# A minibinder against spermadhesin-1

The target was spermadhesin-1 from the colugo family, Cynocephalidae, or possibly one domain of it. Its site combined strands and loops, with aromatic and aliphatic side chains lying beside polar and acidic ones.

Target sequence: MTTIVSAQWTEANVDCGGHITDGSGHIAAYAGKNTECVWVIENEPPVKVSLILYYFQFEGAPHDCEKEYVELLDGPLGSPSLGKICESYTEFYSSSSNIMTIKYSRIPSQPPTLFHMGYDRITYGR

Starting binder, 63 residues: HREAGRRLKRQLSATPAGRRKLRRFVNNMTPEDLEDPEVVAIAEEEGMTSFALMRELHIVAKQ

This is the structural model for those sequences.
């Protein structure tokens, strides 16, 4: 499982995770029956990642992100957090390296929410 | 390109309908907004993606 996570996600659960290497695009995120989803966006070094969280508000936001949330990591799994978010009013995030990871989580009793993300390369600053 | 964002903001601010669209872009942007003709036109002229232009708009609108 651990060594094939990206391959499984790419093939089985496009809307609930995957390893993304196409540089720019759109994610319609919906967990379905899954309680966690992981997307890893990876560009060629030194190309950084820009991500937009389009508007969404999970149940219990903003004072209760325990039921359903997204966490953005500045790098691969295990990297520092850019934020733990359960609502967004259109916000842009940037990685410091060529990788950004998006983790979605919900408790089993919380129906999943469809939400949307966009991503692009950052070429400014070299 | 901070100037590109200012240009888009200025263009949208010229009419009441444009100002409503500007508020929506800043607060409640949708994926379809990347295809907006005004966004696409300025992005093409500035040599940037619509995504990058909207990011610049977001930055200048918060100033």

All structures and outcomes here were computed predictions, and none was measured at the bench. Each mutant was made from, and compared with, the best design so far, called the parent sequence.

## Helix 5 and the contacts around target T90

The first mutant, F to L at position 51 in helix 5, was predicted to bind far more weakly. Binder F51 had rested against target S50, L51, I52, F92, G118, Y119 and D120, and with leucine no reliable complex emerged. A smaller, branched side chain probably could not cover this broad patch as the flat ring had.

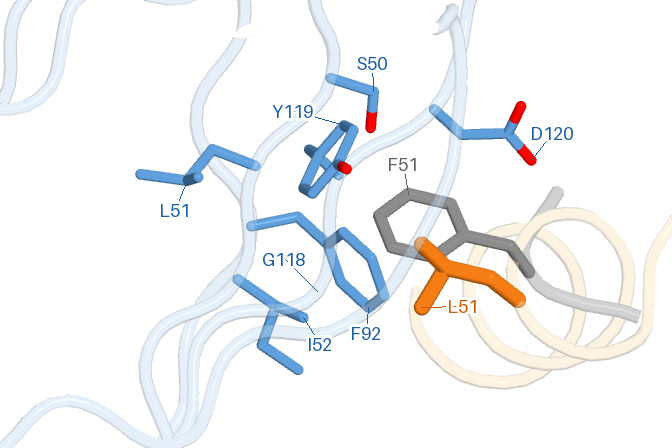
F to L at position 51, with the old side chain gray, the new one orange, and target residues including I52, F92 and Y119 blue. Each close-up shows one of several predicted models, with close polar atoms joined by dashes; the text counts only contacts that most of the models share.

Changing N to R at position 27, in helix 2, also made predicted binding far weaker. Its backbone hydrogen bond to target T90 survived, but binder N28 lost its own bond to T90, and binder P31 left target H26. The long arginine may have displaced the neighboring loop.

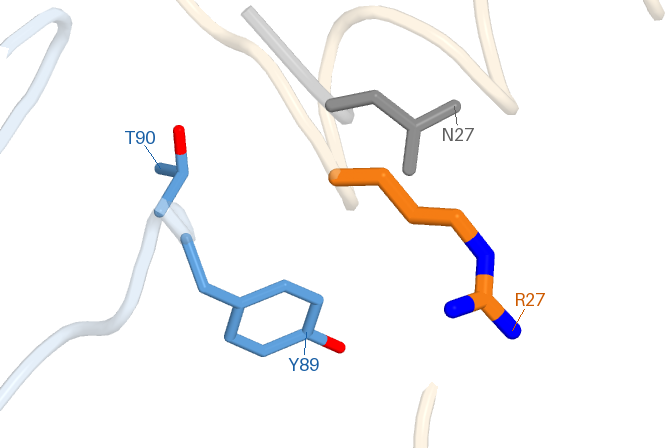
N to R at position 27, beside target Y89 and T90.

Three helix 5 mutations came together, M to L at position 54, H to I at 58 and K to R at 62, and the mutant was predicted to bind more weakly. Binder I58 traded target F92 for I52 and E91, binder I59 picked up F92, and R62 preserved the salt bridge to target E91. Position 54 remained peripheral. Binder N27 and N28 both lost their bonds to target T90, which may have outweighed the new packing.

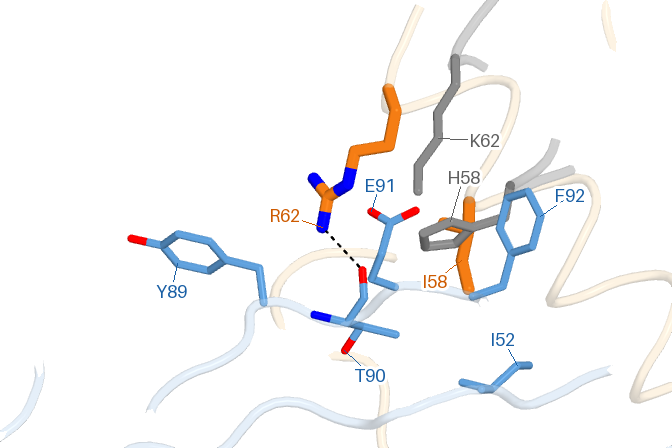
H to I at position 58 and K to R at 62 near target I52, E91 and F92, with the old binder overlaid on the new pose.

With N to S at position 28, A to M at 52 and H to L at 58, predicted binding was much weaker. In the parent sequence, loop residue N28 had bonded to target T90, H58 had lain against target T90 and F92, and A52 had only grazed target D120. The mutant could not be placed confidently, and no single mutation could be blamed.

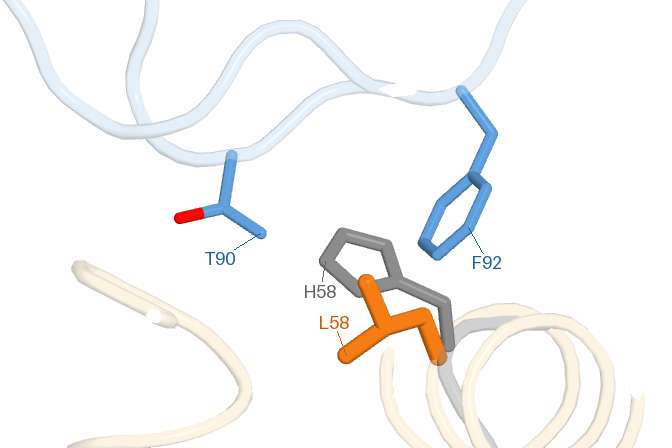
H to L at position 58, overlaid on the parent pose near target T90 and F92.

## The rim of the interface

The next mutant combined F to H at position 25, L to K at 34 and A to Y at 52, and was predicted to bind far more weakly. The original residues, in helices 2, 3 and 5, had merely brushed target T90, Y54 and D120, respectively. Such light contacts did not explain why no dependable pose remained; the binder's own fold may have suffered.

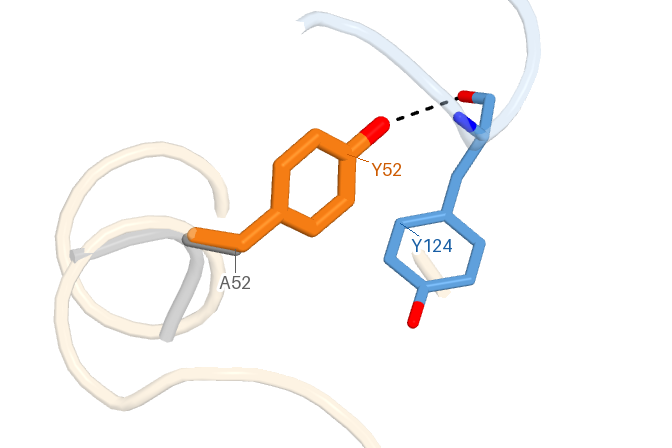
A to Y at position 52, near target Y124.

## The surface around target F92

Predicted binding fell sharply with T to E at position 49, F to Y at 51 and R to H at 55. Binder loop residue T49 had hydrogen-bonded to target D120, while binder R55 had lain across target F92 and bonded to S94. No convincing complex formed. Glutamate may have repelled D120, the tyrosine hydroxyl may have been costly to bury, or histidine may have lacked arginine's reach.

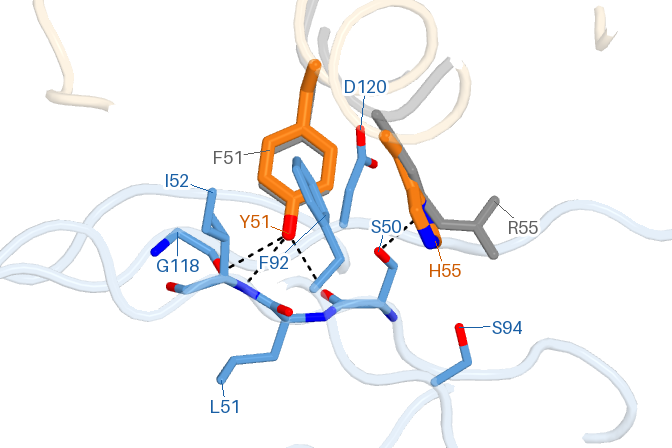
F to Y at position 51 and R to H at 55, with target I52, F92, S94 and D120.

Pairing M to K at position 29 with R to K at 55 gave a mutant predicted to bind much more weakly. Binder M29 had reached from its loop to target I52, Y54, T90 and F92. A charge would plausibly suit that largely nonpolar surface poorly, although the mutant's placement was uncertain and the mutation at 55 could have contributed.

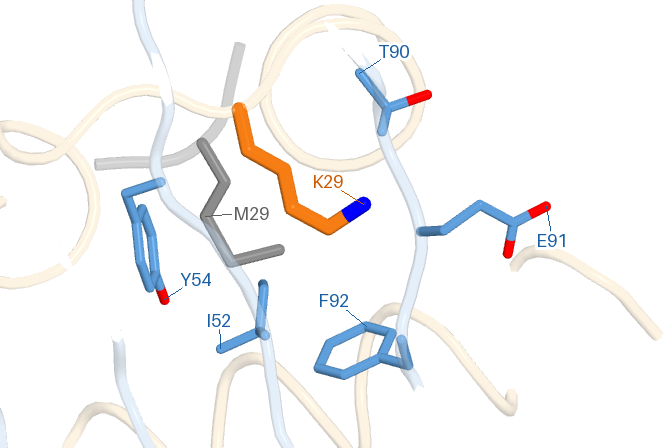
M to K at position 29, among target I52, Y54, T90 and F92.

On its own, H to E at position 58 greatly weakened predicted binding. Histidine had rested on target T90 and F92, and glutamate left no trustworthy pose. Losing the ring and bringing a negative charge near target E91 were both possible causes.

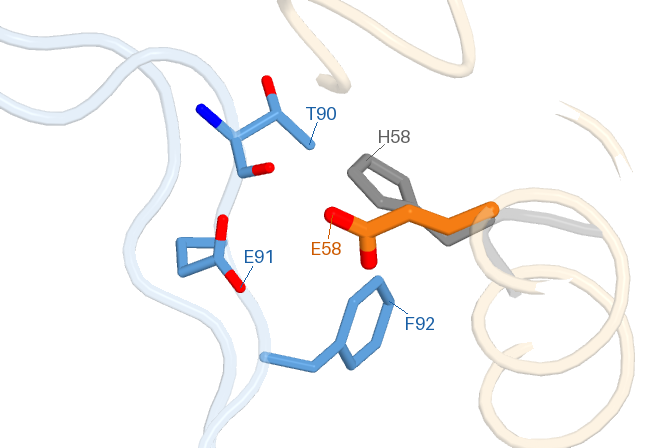
H to E at position 58, overlaid on the parent pose beside target T90, E91 and F92.

A mutant carrying P to Q at position 31, M to Y at 54 and K to N at 62 was predicted to bind far more weakly. Binder P31, in helix 3, had sat against target H26 and Y54, M54 had skimmed target F92, and K62 had paired with target E91. Losing proline's rigidity or lysine's charge could have mattered, as could the added bulk, but there was no reliable complex to inspect.

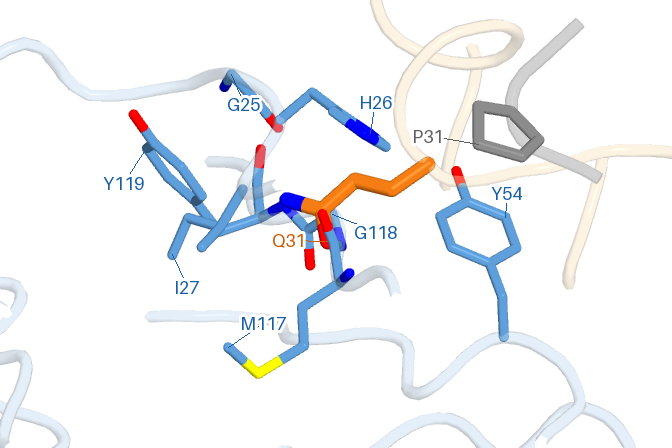
P to Q at position 31, overlaid on the parent pose near target H26 and Y54.

## The loop after helix 2 and the face of helix 5

The combination of N to H at position 28, M to L at 29 and K to R at 62 was predicted to bind more tightly, and it replaced the starting design as the parent sequence. Both loop residues kept their backbone bonds to target T90. Binder L29 still covered target I52, Y54 and F92, though it no longer packed against T90, and R62 retained the salt bridge to target E91. These similar contacts neither explained the gain nor singled out a mutation.

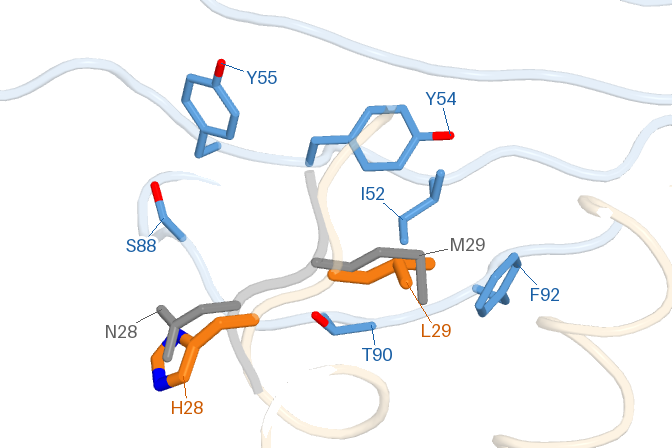
M to L at position 29 and N to H at 28, with target I52, Y54, T90 and F92.

In this new parent sequence, H to I at position 58 led to far weaker predicted binding. Isoleucine touched target I52 and F92 instead of T90 and F92, and the binder shifted. Binder N27 and P31 gained target Y89 and H116, respectively, but H28 lost its bond to target T90 and L29 came away from target I52 and F92. The shift apparently loosened the loop's hold.

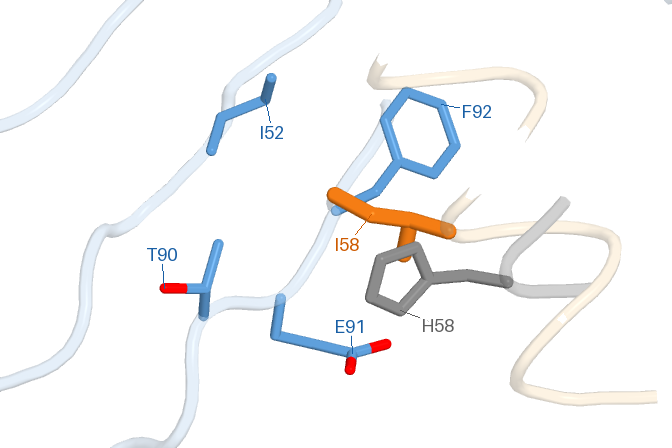
H to I at position 58, with target I52, T90, E91 and F92.

Introducing L to Y at position 29 and F to Y at 51 lowered predicted binding steeply. Both original residues had contacted target I52 and F92, and the mutant found no clear placement. Larger, hydroxyl-bearing side chains may have crowded this shared surface, though neither tyrosine was tested alone.

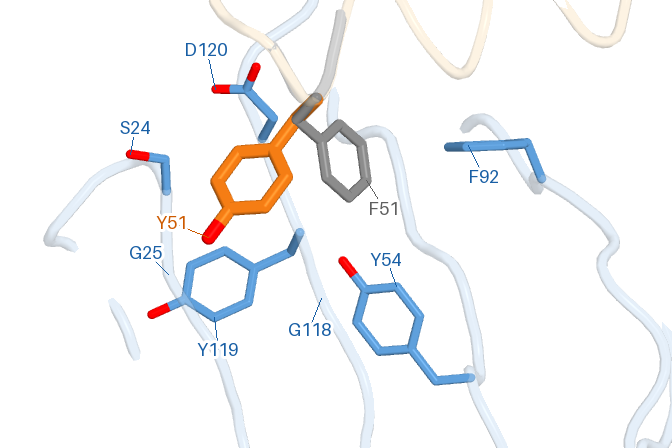
F to Y at position 51, overlaid on the parent pose near target F92, G118, Y119 and D120.

## Helices 2 and 5 along the target loop

The mutant with F to L at position 25 and H to I at 58 was predicted to bind more tightly, and both mutations were carried forward. This time binder I58 stayed on target T90 and F92. Binder L25 and V26 gained backbone bonds to T90 as N27 lost its own, M54 settled against target F92, and R62 added a hydrogen bond to target Y89. Since I58 alone had been harmful in the same parent sequence, L25 made the difference, perhaps by letting helix 2 sit closer. L25 was never tested without I58.

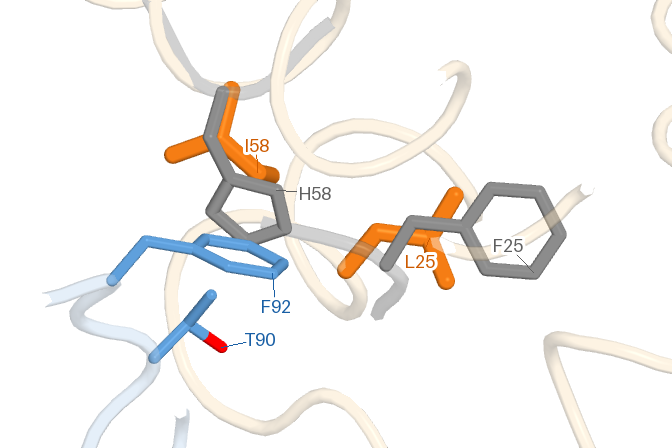
H to I at position 58 and F to L at 25, beside target T90 and F92.

Next, V to L at position 26 in helix 2 tightened predicted binding and joined the parent sequence. Valine's backbone had bonded to target T90, whereas leucine only brushed target Y89 and T90, so these contacts did not account for the improvement.

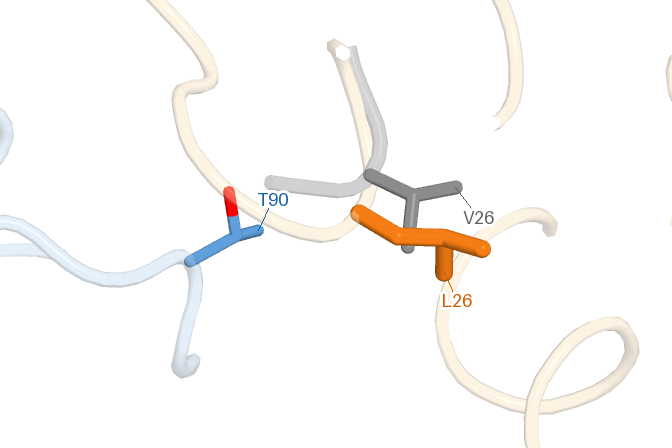
V to L at position 26, near target T90.

After R to Y at position 62, the design was predicted to bind far more weakly. Arginine had lain against target Y89, hydrogen-bonded to it and to the T90 backbone, and formed a salt bridge with E91. Tyrosine gave no credible pose, probably because a neutral ring could not sustain that network.

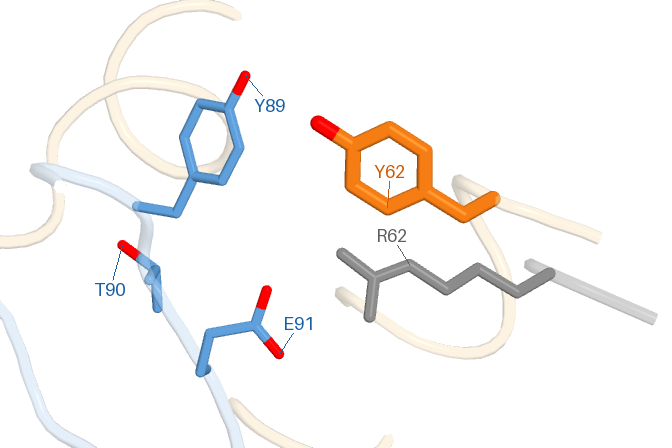
R to Y at position 62, with target Y89, T90 and E91.

Together, P to E at position 31 and R to V at 55 produced much weaker predicted binding. Proline had contacted target H26 and Y54, and arginine target F92 and S94. Valine's short side chain could not replace the hydrogen bond to S94, but the pose was unreliable and either mutation could have been responsible.

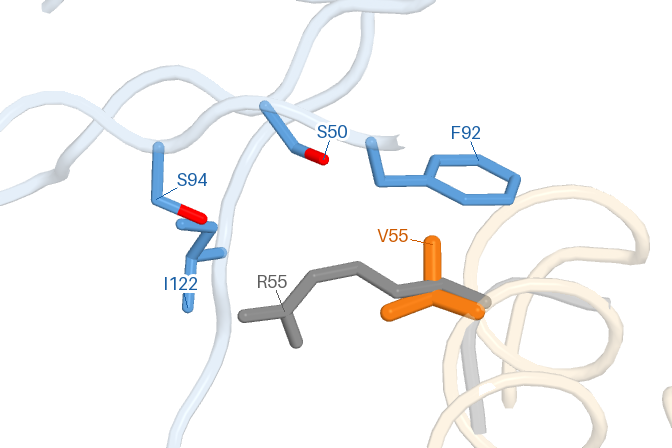
R to V at position 55, overlaid on the parent pose near target S50, F92, S94 and I122.

## The whole interface

The best design carried L25, L26, H28, L29, I58 and R62. It was predicted to bind far more tightly than the starting design, with a confidently modelled interface.

Final sequence: HREAGRRLKRQLSATPAGRRKLRRLLNHLTPEDLEDPEVVAIAEEEGMTSFALMRELIIVARQ

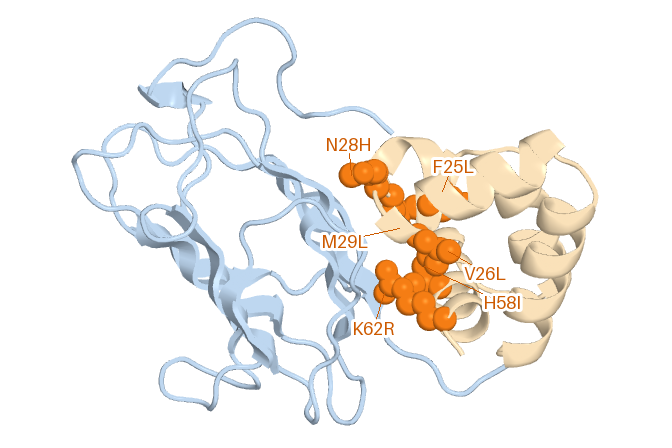
The final complex, with the target pale blue, the binder pale orange, and side chains that differ from the start as orange spheres.

The predictions favored nonpolar cover over target I52, Y54 and F92, supplied by phenylalanine at binder position 51 and leucine or methionine at 29. They also favored backbone hydrogen bonds from helix 2 and its following loop to target T90, leucine at binder position 26, and a positive side chain at 62 facing target E91. Position 58 suited histidine, or isoleucine when accompanied by L25. Binder P31, T49 and R55 held the surrounding contacts with target H26, D120 and S94, respectively, although they were mutated only in combinations.

The predictions argued against leucine at binder position 51, arginine at 27, glutamate at 58 and tyrosine at 62. With less certainty, because other mutations accompanied them, they also disfavored lysine or tyrosine at 29 and tyrosine at 51.